The target is an ETS domain-containing protein from Endopterygota.

Target sequence: MPASDITSGSGQIQLWQFLLELLSDSTNATCITWEGTNGEFKLTDPDEVARRWGERKSKPNMNYDKLSRALR

Starting antibody Fv, with the heavy and light chains each numbered sequentially: VH: EVQLVESGGGLVQPGGSLRLSCAASGFTISSYSMHWVRQAPGKGLEWVASIRTSGGSTSYADSVKGRFTISADTSKNTAYLQMNSLRAEDTAVYYCARGAPMFGNFFLLDSPFEYWGQGTLVTVSS VL: DIQMTQSPSSLSASVGDRVTITCRASQSITSYLAWYQQKPGKAPKLLIYSASSLESGVPSRFSGSRSGTDFTLTISSLQPEDFATYYCQQYYSYYSYTFGQGTKVEIK

Predicted complex (target, then binder):
């Protein structure tokens, strides 16, 4: 049951919640994974993470530049 | 506005020690990774050391391991580079730079160096 | 360590020229490559991150691209303020960052 199909059109999910959702499933390691120590993480494919974030928010022009600013 | 101001450079004899400071303003250093990058006269950029927040990790270039120690004092919003057993090849302008942001309680590892100080010169000469 | 081989080491060009600088990584770094511009006596300035993403405030004549482990910085029409030294940097290896040797772009 994909979580994105349940999301209302409100866009209530926050970016940090979305990233934690991806990180909780090790099959997503091709685009995001825990690495280093003490809550350190790596975007192994930052463009794919941005694409998925855009899909979740229904914003098709999301890219890593915009994602990177949101992470700051 | 984000600013990084290095200080503590100077002339030092081989085998000596020096401590560099990087005073940050416009942001809280505990929320970012901090880095030292050096540039020998007429040469390219060489990464030296990195630190990620309290409880995070430090990393060093092979050329400085065991001689240099990076640290941070969040109460002073300042990063430091303690340089021991200095050699002539350590002569360089030393820059500090801000890297990866902390996101909540998590630290993004993959970040370029967006903000740089203007550097401080270290000269190691007899 | 990941070696970054940058070429050419220097080039001479005229205002209006298209300039291309290349950087090759010794192993895959995904898209974790940055390009910096440095003018004499100044700190480096970030131009491009993630191989092709333009930093805020950087003119659109700068662009970056990736093909496997080969990365390219292009200045489509060189301006007087673009005469500088350019460095690539991988940031895939967060425990051992490395820079290319630099490319000095000079006035002809």
């Amino acid at each position: 049951m994909p979580a994105s199909d349940i999301t209302s059109g409100s866009g209530q999910i926050q970016l940090w919640q979305f990233l934690l959702e991806l990180l909780s499933d090790s099959t997503n390691a091709t685009c995001i994974t825990w690495e280093g120590t003490n809550g350190e993480f790596k975007l192994t494919d930052p463009d794919e993470v941005a694409r998925r974030w855009g899909e979740r928010k229904s914003k098709p022009n999301m890219n890593y530049d915009k994602l990177s600013r949101a992470l700051r | 506005e984000v600013q990084l101001v290095e200080s503590g450079g100077g002339l030092v004899q081989p085998g000596g020690s020096l401590r560099l400071s990087c005073a940050a303003s416009g942001f809280t250093i505990s929320s970012y990774s901090m880095h030292w990058v050096r540039q020998a006269p007429g040469k390219g950029l060489e990464w030296v050391a990195s630190i990620r927040t309290s409880g995070g990790s430090t990393s060093y270039a092979d050329s400085v391991k065991g001689r240099f120690t990076i640290s941070a004092d969040t109460s002073k919003n300042t990063a430091y580079l303690q340089m021991n057993s200095l050699r002539a090849e350590d002569t360089a302008v030393y820059y500090c730079a801000r890297g990866a942001p902390m996101f909540g309680n998590f630290f993004l590892l993959d970040s370029p160096f967006e903000y740089w100080g203007q550097g401080t010169l270290v000269t190691v000469s007899s | 360590d990941i070696q970054m081989t940058q070429s050419p080491s220097s080039l001479s060009a005229s205002v209006g020229d298209r300039v291309t600088i290349t950087c090759r990584a010794s192993q895959s770094i995904t898209s974790y490559l940055a390009w910096y511009q440095q003018k004499p006596g100044k700190a480096p300035k970030l131009l491009i991150y993630s191989a092709s993403s333009l930093e805020s405030g950087v003119p659109s004549r700068f662009s970056g691209s990736r093909s496997g482990t080969d990365f390219t910085l292009t200045i489509s029409s060189l301006q007087p303020e673009d005469f500088a030294t350019y460095y690539c940097q991988q940031y895939y290896s967060y425990y051992s960052y490395t820079f290319g040797q630099g490319t000095k772009v000079e006035i002809k």

Every structure described here, and every gain, loss or lack of change in binding, is a computational estimate rather than a measurement.

The first variant carries light p.Tyr32Phe in CDR-L1, and the mutation is predicted to be beneficial. The starting antibody cannot be placed reliably on the target, so there are no earlier contacts to compare. The new phenylalanine rests against target Leu43, Pro46 and Tyr64, a largely nonpolar patch that plausibly prefers a ring without a hydroxyl. This variant becomes the parent sequence.

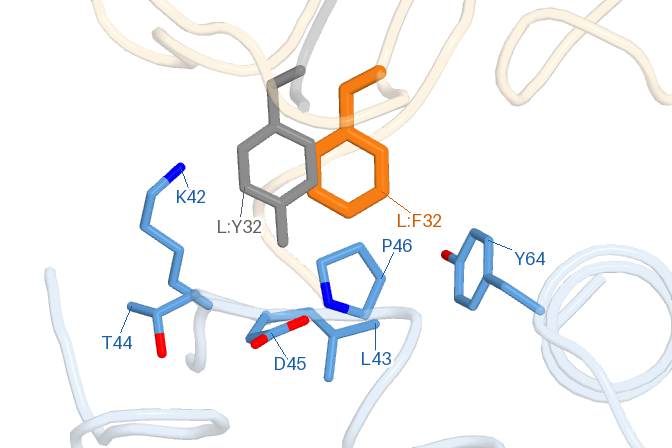
Light p.Tyr32Phe near target Leu43, Pro46 and Tyr64, with the old side chain in gray, the new one in orange and target residues in blue. Throughout, dashed lines are the polar contacts of just the one model drawn; some don't hold up in repeat predictions, and the text doesn't count them.

With heavy p.Phe103Val in CDR-H3, computed binding goes up. Phenylalanine touches target Leu15, Trp16, Leu19 and Leu71; valine keeps Trp16 and Leu71 and exchanges the others for Phe41. Light Tyr94 also loses its hydrogen bond to target Glu35. A compact, branched side chain may fit this hydrophobic surface well enough to outweigh the losses, and the mutation is kept.

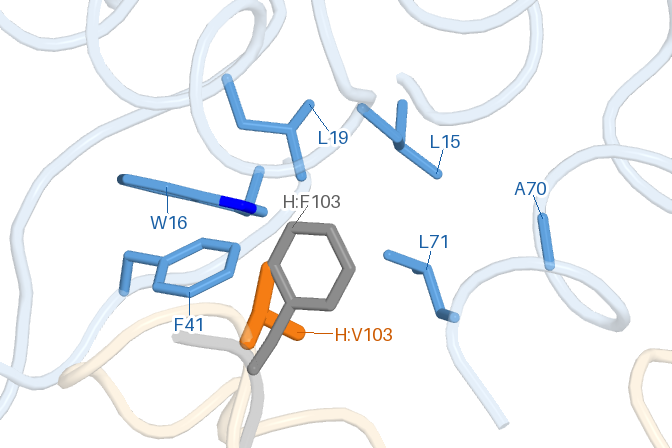
Heavy p.Phe103Val among target Leu15, Trp16, Leu19, Phe41 and Leu71.

Heavy p.Asp110Glu, also in CDR-H3, improves the modelled interface. Both acids lie against target Lys42 and hydrogen-bond to the backbone of target Leu43, but only aspartate forms a salt bridge with the lysine. Elsewhere, heavy Leu108 now meets target Lys42, light Tyr49 reaches target Ser68, and light Tyr94 regains its bond to target Glu35. In exchange, light Tyr92 loses its packing and backbone hydrogen bond with target Lys42, and heavy Ser57 its bond to target Thr37. The benefit probably comes from this wider rearrangement. Glutamate joins the parent sequence.

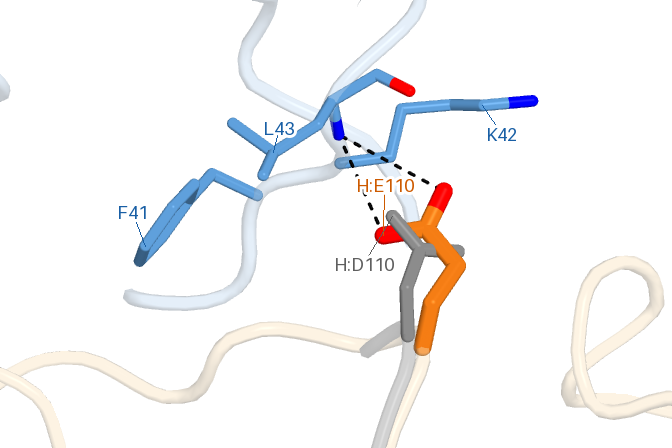
Heavy p.Asp110Glu beside target Phe41, Lys42 and Leu43.

A variant with light p.Ser50Tyr in CDR-L2 is predicted to bind more weakly. Serine touches target Tyr64 and hydrogen-bonds to Ser68. Tyrosine keeps the first contact and extends to target Pro46 and Asp47, bonding to Asp47 instead. However, light Thr30 loses target Pro46, light Phe32 loses target Leu43, and heavy Leu108 loses target Lys42. The large ring seems to gain its contacts at the expense of other residues, so serine stays.

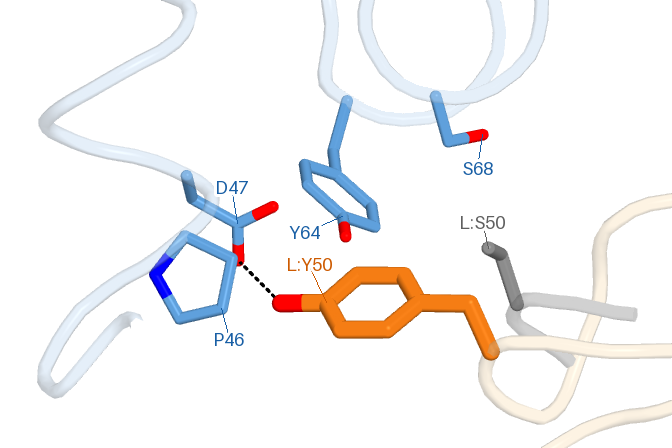
Light p.Ser50Tyr with target Pro46, Asp47, Tyr64 and Ser68.

Predicted binding is improved by heavy p.Gly55Arg in CDR-H2. Glycine makes no consistent contact with the target, whereas arginine reaches Gly39 in a target loop. No salt bridge appears, which suggests that reach may matter more than charge here. The arginine is carried forward.

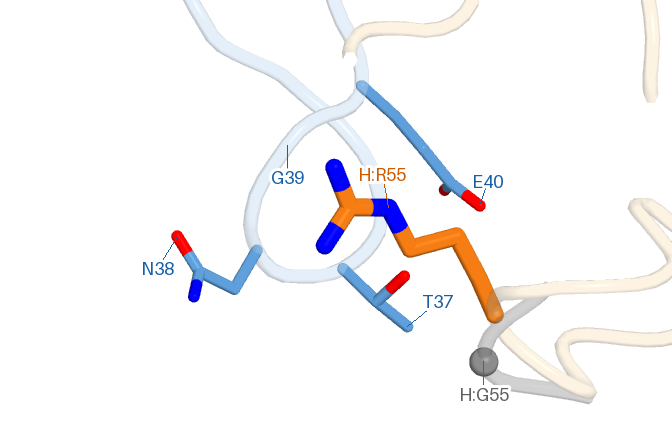
Heavy p.Gly55Arg next to target Thr37, Asn38, Gly39 and Glu40.

Heavy p.Leu109Glu in CDR-H3 is predicted to be strongly deleterious. Leucine nestles against target Glu35, Glu40 and Phe41, and its backbone hydrogen-bonds to that of Phe41. With glutamate, the antibody no longer has a reliable modelled position. A likely reason is that the mutation removes nonpolar packing while putting a negative charge beside the target's glutamates. The parent sequence keeps leucine.

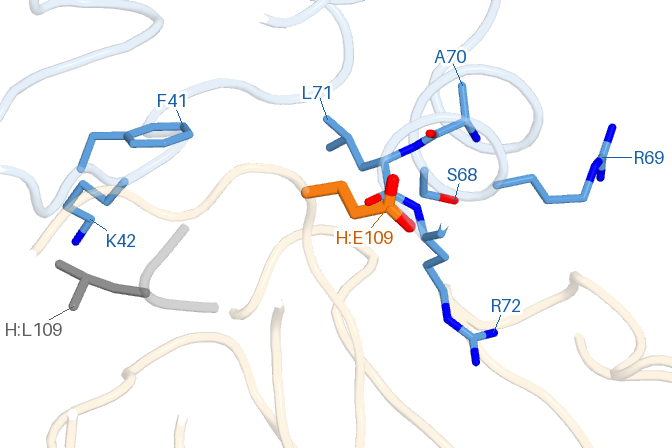
Heavy p.Leu109Glu, superimposed on the parent's pose, with target Phe41, Lys42, Leu71 and Arg72.

Heavy p.Phe107Tyr, in the same loop, leaves predicted binding essentially unchanged. Either residue makes backbone-to-backbone hydrogen bonds with target Gly39 and Phe41, which need no help from a ring hydroxyl. Tyrosine adds a contact with target Glu40 to no evident advantage, and this variant is not adopted.

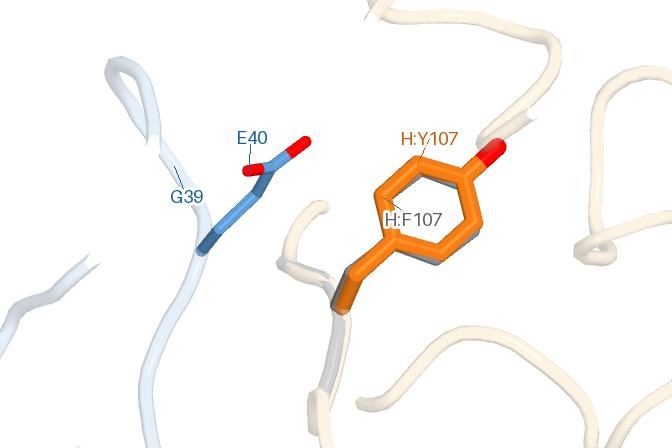
Heavy p.Phe107Tyr alongside target Gly39 and Glu40.

In CDR-L3, light p.Tyr92Phe is predicted to be neutral. Both rings only graze target Lys42, so the hydroxyl presumably has little to contribute. Tyrosine remains in place.

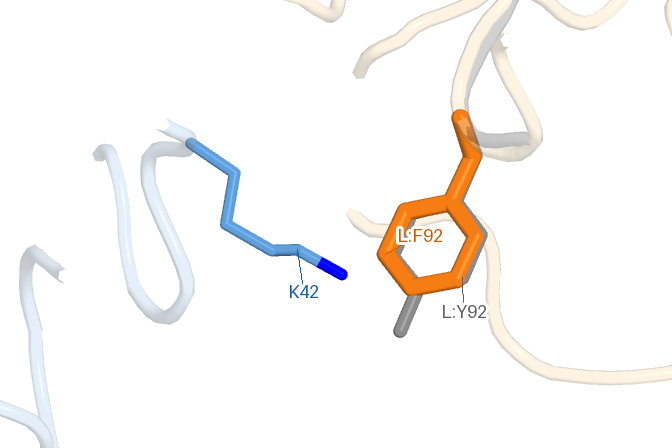
Light p.Tyr92Phe and target Lys42.

Computed binding goes down sharply with heavy p.Val103His in CDR-H3. Histidine still touches target Leu71 and adds a hydrogen bond to its backbone, but gives up valine's contacts with target Trp16 and Phe41. Heavy Arg55 and Pro101 also lose target Gly39 and Arg72, respectively, although heavy Ser57 gains a bond to target Thr37 and heavy Phe107 meets target Glu40. A polar ring appears poorly suited to this hydrophobic patch, and valine is retained.

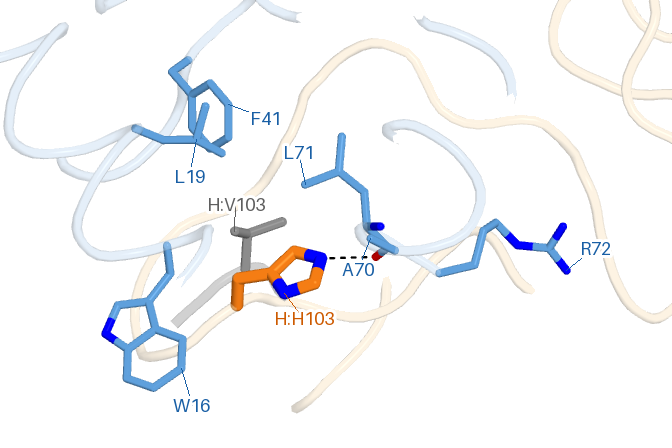
Heavy p.Val103His facing target Trp16, Leu19, Phe41 and Leu71.

The CDR-H3 reversion heavy p.Glu110Asp makes the modelled interface deteriorate markedly. The salt bridge to target Lys42 returns, as do the contacts of light Tyr92 with that lysine. Lost again are the contacts of heavy Leu108, light Tyr49 and light Tyr94 with target Lys42, Ser68 and Glu35, respectively. This supports the idea that the surrounding network is worth more than the salt bridge. Glutamate stays.

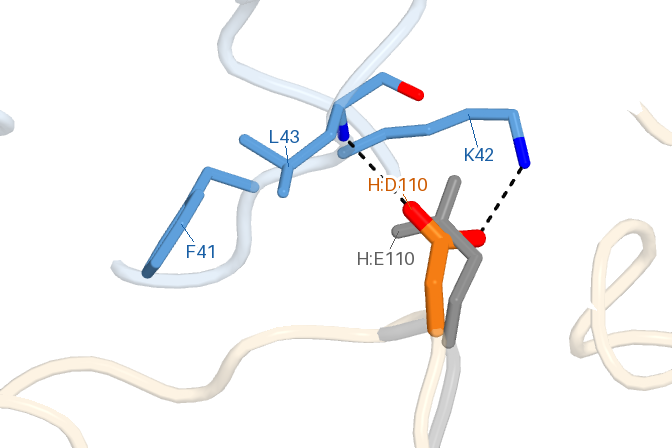
Heavy p.Glu110Asp beside target Phe41, Lys42 and Leu43.

After heavy p.Ser57Arg in CDR-H2, predicted binding is reduced. Serine sits against target Thr37 and hydrogen-bonds to Glu40, while arginine lies along Glu40 and forms a salt bridge with it. Nearby, heavy Arg55 shifts from target Gly39 to Asn38. Another long, positive side chain may disturb the fit against this target loop, and the variant is set aside.

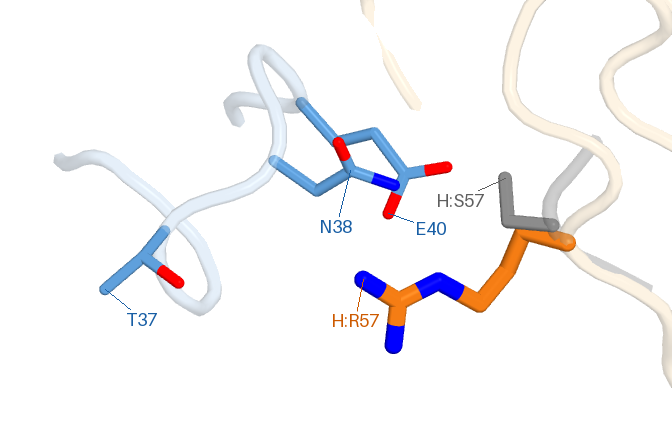
Heavy p.Ser57Arg near target Thr37, Asn38 and Glu40.

The variant carrying light p.Ser50Gln in CDR-L2 is predicted to bind much more weakly. Like serine, glutamine touches target Tyr64 and hydrogen-bonds to Ser68, and it also presses against Ser68. The contact that disappears is between light Tyr49 and target Arg69. Crowding is possible, but the contacts do not explain so large a drop. The parent sequence is left as it is.

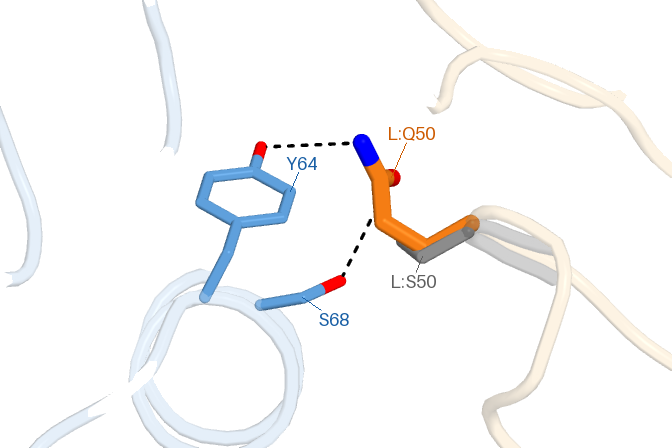
Light p.Ser50Gln with target Tyr64 and Ser68.

Back in CDR-H2, heavy p.Ser57Lys greatly reduces predicted binding. Lysine keeps the contact with target Thr37 but loses serine's hydrogen bond to Glu40, with no salt bridge to replace it. Heavy Phe107 gains target Glu40, while heavy Arg55 and Pro101 lose target Gly39 and Arg72. Taken with the arginine result, this suggests that a small hydrogen-bonding residue suits the site better than a long cation. Serine is kept.

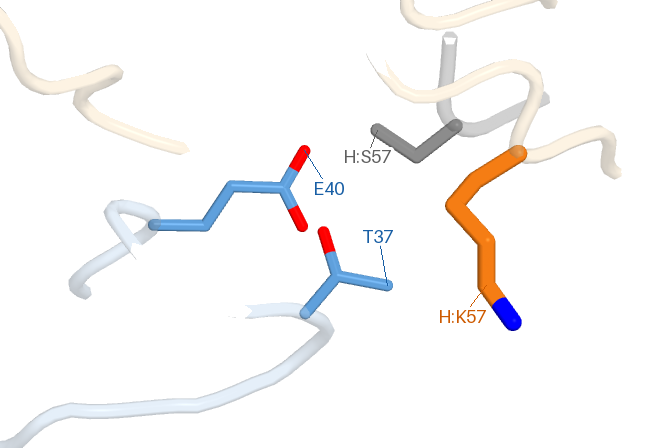
Heavy p.Ser57Lys near target Thr37 and Glu40.

The next variant combines heavy p.Thr53Pro in CDR-H2, heavy p.Phe107Tyr in CDR-H3 and light p.Ser50Ala in CDR-L2, and computed binding goes up. Neither residue at heavy position 53 contacts the target consistently, though proline might stiffen the loop. Heavy Tyr107 preserves the backbone bonds to target Gly39 and Phe41 and touches Glu40, as heavy Arg55 now does too. Light Ala50 stays against target Tyr64 but gives up the bond to Ser68. The tyrosine is predicted to be neutral alone and the other mutations are not tested separately, so none can take the credit. All three enter the parent sequence.

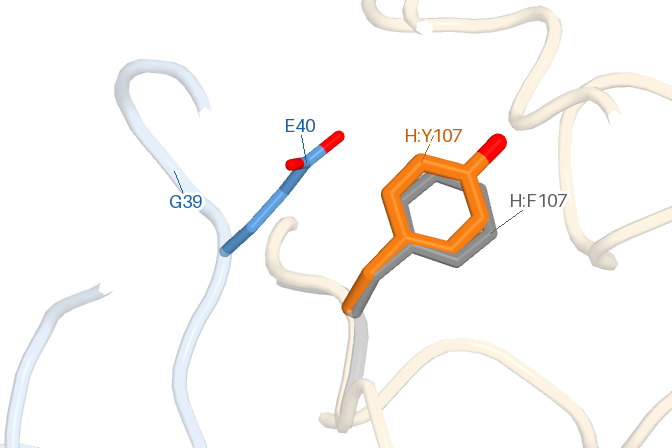
Heavy p.Phe107Tyr in the combined variant, with target Gly39 and Glu40.

Heavy p.Phe106Tyr in CDR-H3 is predicted to be neutral. Both rings contact target Leu20, Trp34, Gly39 and Phe41, although with tyrosine, heavy Arg55 loses a hydrogen bond to the backbone of target Asn38. The site seems to tolerate the hydroxyl without benefiting from it, so phenylalanine stays.

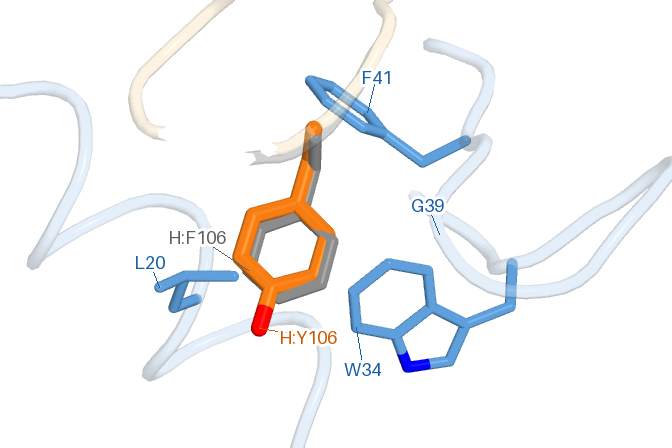
Heavy p.Phe106Tyr among target Leu20, Trp34, Gly39 and Phe41.

The best design overall carries heavy p.Thr53Pro, p.Gly55Arg, p.Phe103Val, p.Phe107Tyr and p.Asp110Glu, together with light p.Tyr32Phe and p.Ser50Ala. It is predicted to bind far more tightly than the starting antibody, and its interface is modelled with confidence.

Final sequence: VH: EVQLVESGGGLVQPGGSLRLSCAASGFTISSYSMHWVRQAPGKGLEWVASIRPSRGSTSYADSVKGRFTISADTSKNTAYLQMNSLRAEDTAVYYCARGAPMVGNFYLLESPFEYWGQGTLVTVSS VL: DIQMTQSPSSLSASVGDRVTITCRASQSITSFLAWYQQKPGKAPKLLIYAASSLESGVPSRFSGSRSGTDFTLTISSLQPEDFATYYCQQYYSYYSYTFGQGTKVEIK

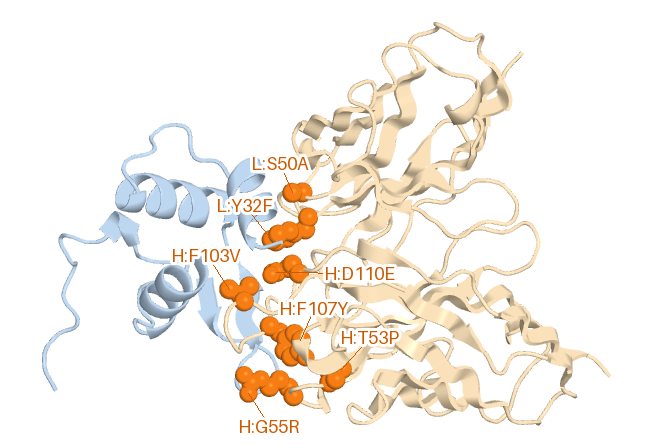
The whole final complex, with the target in pale blue, the antibody in pale orange and the side chains that differ from the start as orange spheres.

The predictions favor a binder whose CDR-H3 runs along the target strand around Phe41, held by backbone hydrogen bonds from heavy positions 107 and 109. The hydrophobic surface there is best served by a compact valine at heavy 103, an aromatic ring at 106 and leucine at 109, with heavy Leu108 adding further packing. Phenylalanine and tyrosine do about equally well at heavy 106 and 107, while glutamate is clearly preferred to aspartate at heavy 110.

Around this core, the models favor phenylalanine at light 32, a small residue at light 50, arginine at heavy 55 and serine at heavy 57. Salt bridges also link heavy Arg52 to target Glu40, and heavy Glu114 and light Glu55 to target Arg72, though no variant tests them. The predictions argue against histidine at heavy 103, an acid at heavy 109, long cations at heavy 57 and larger side chains at light 50. On this target, a new hydrogen bond or salt bridge often fails to raise computed binding when contacts elsewhere are lost along with it.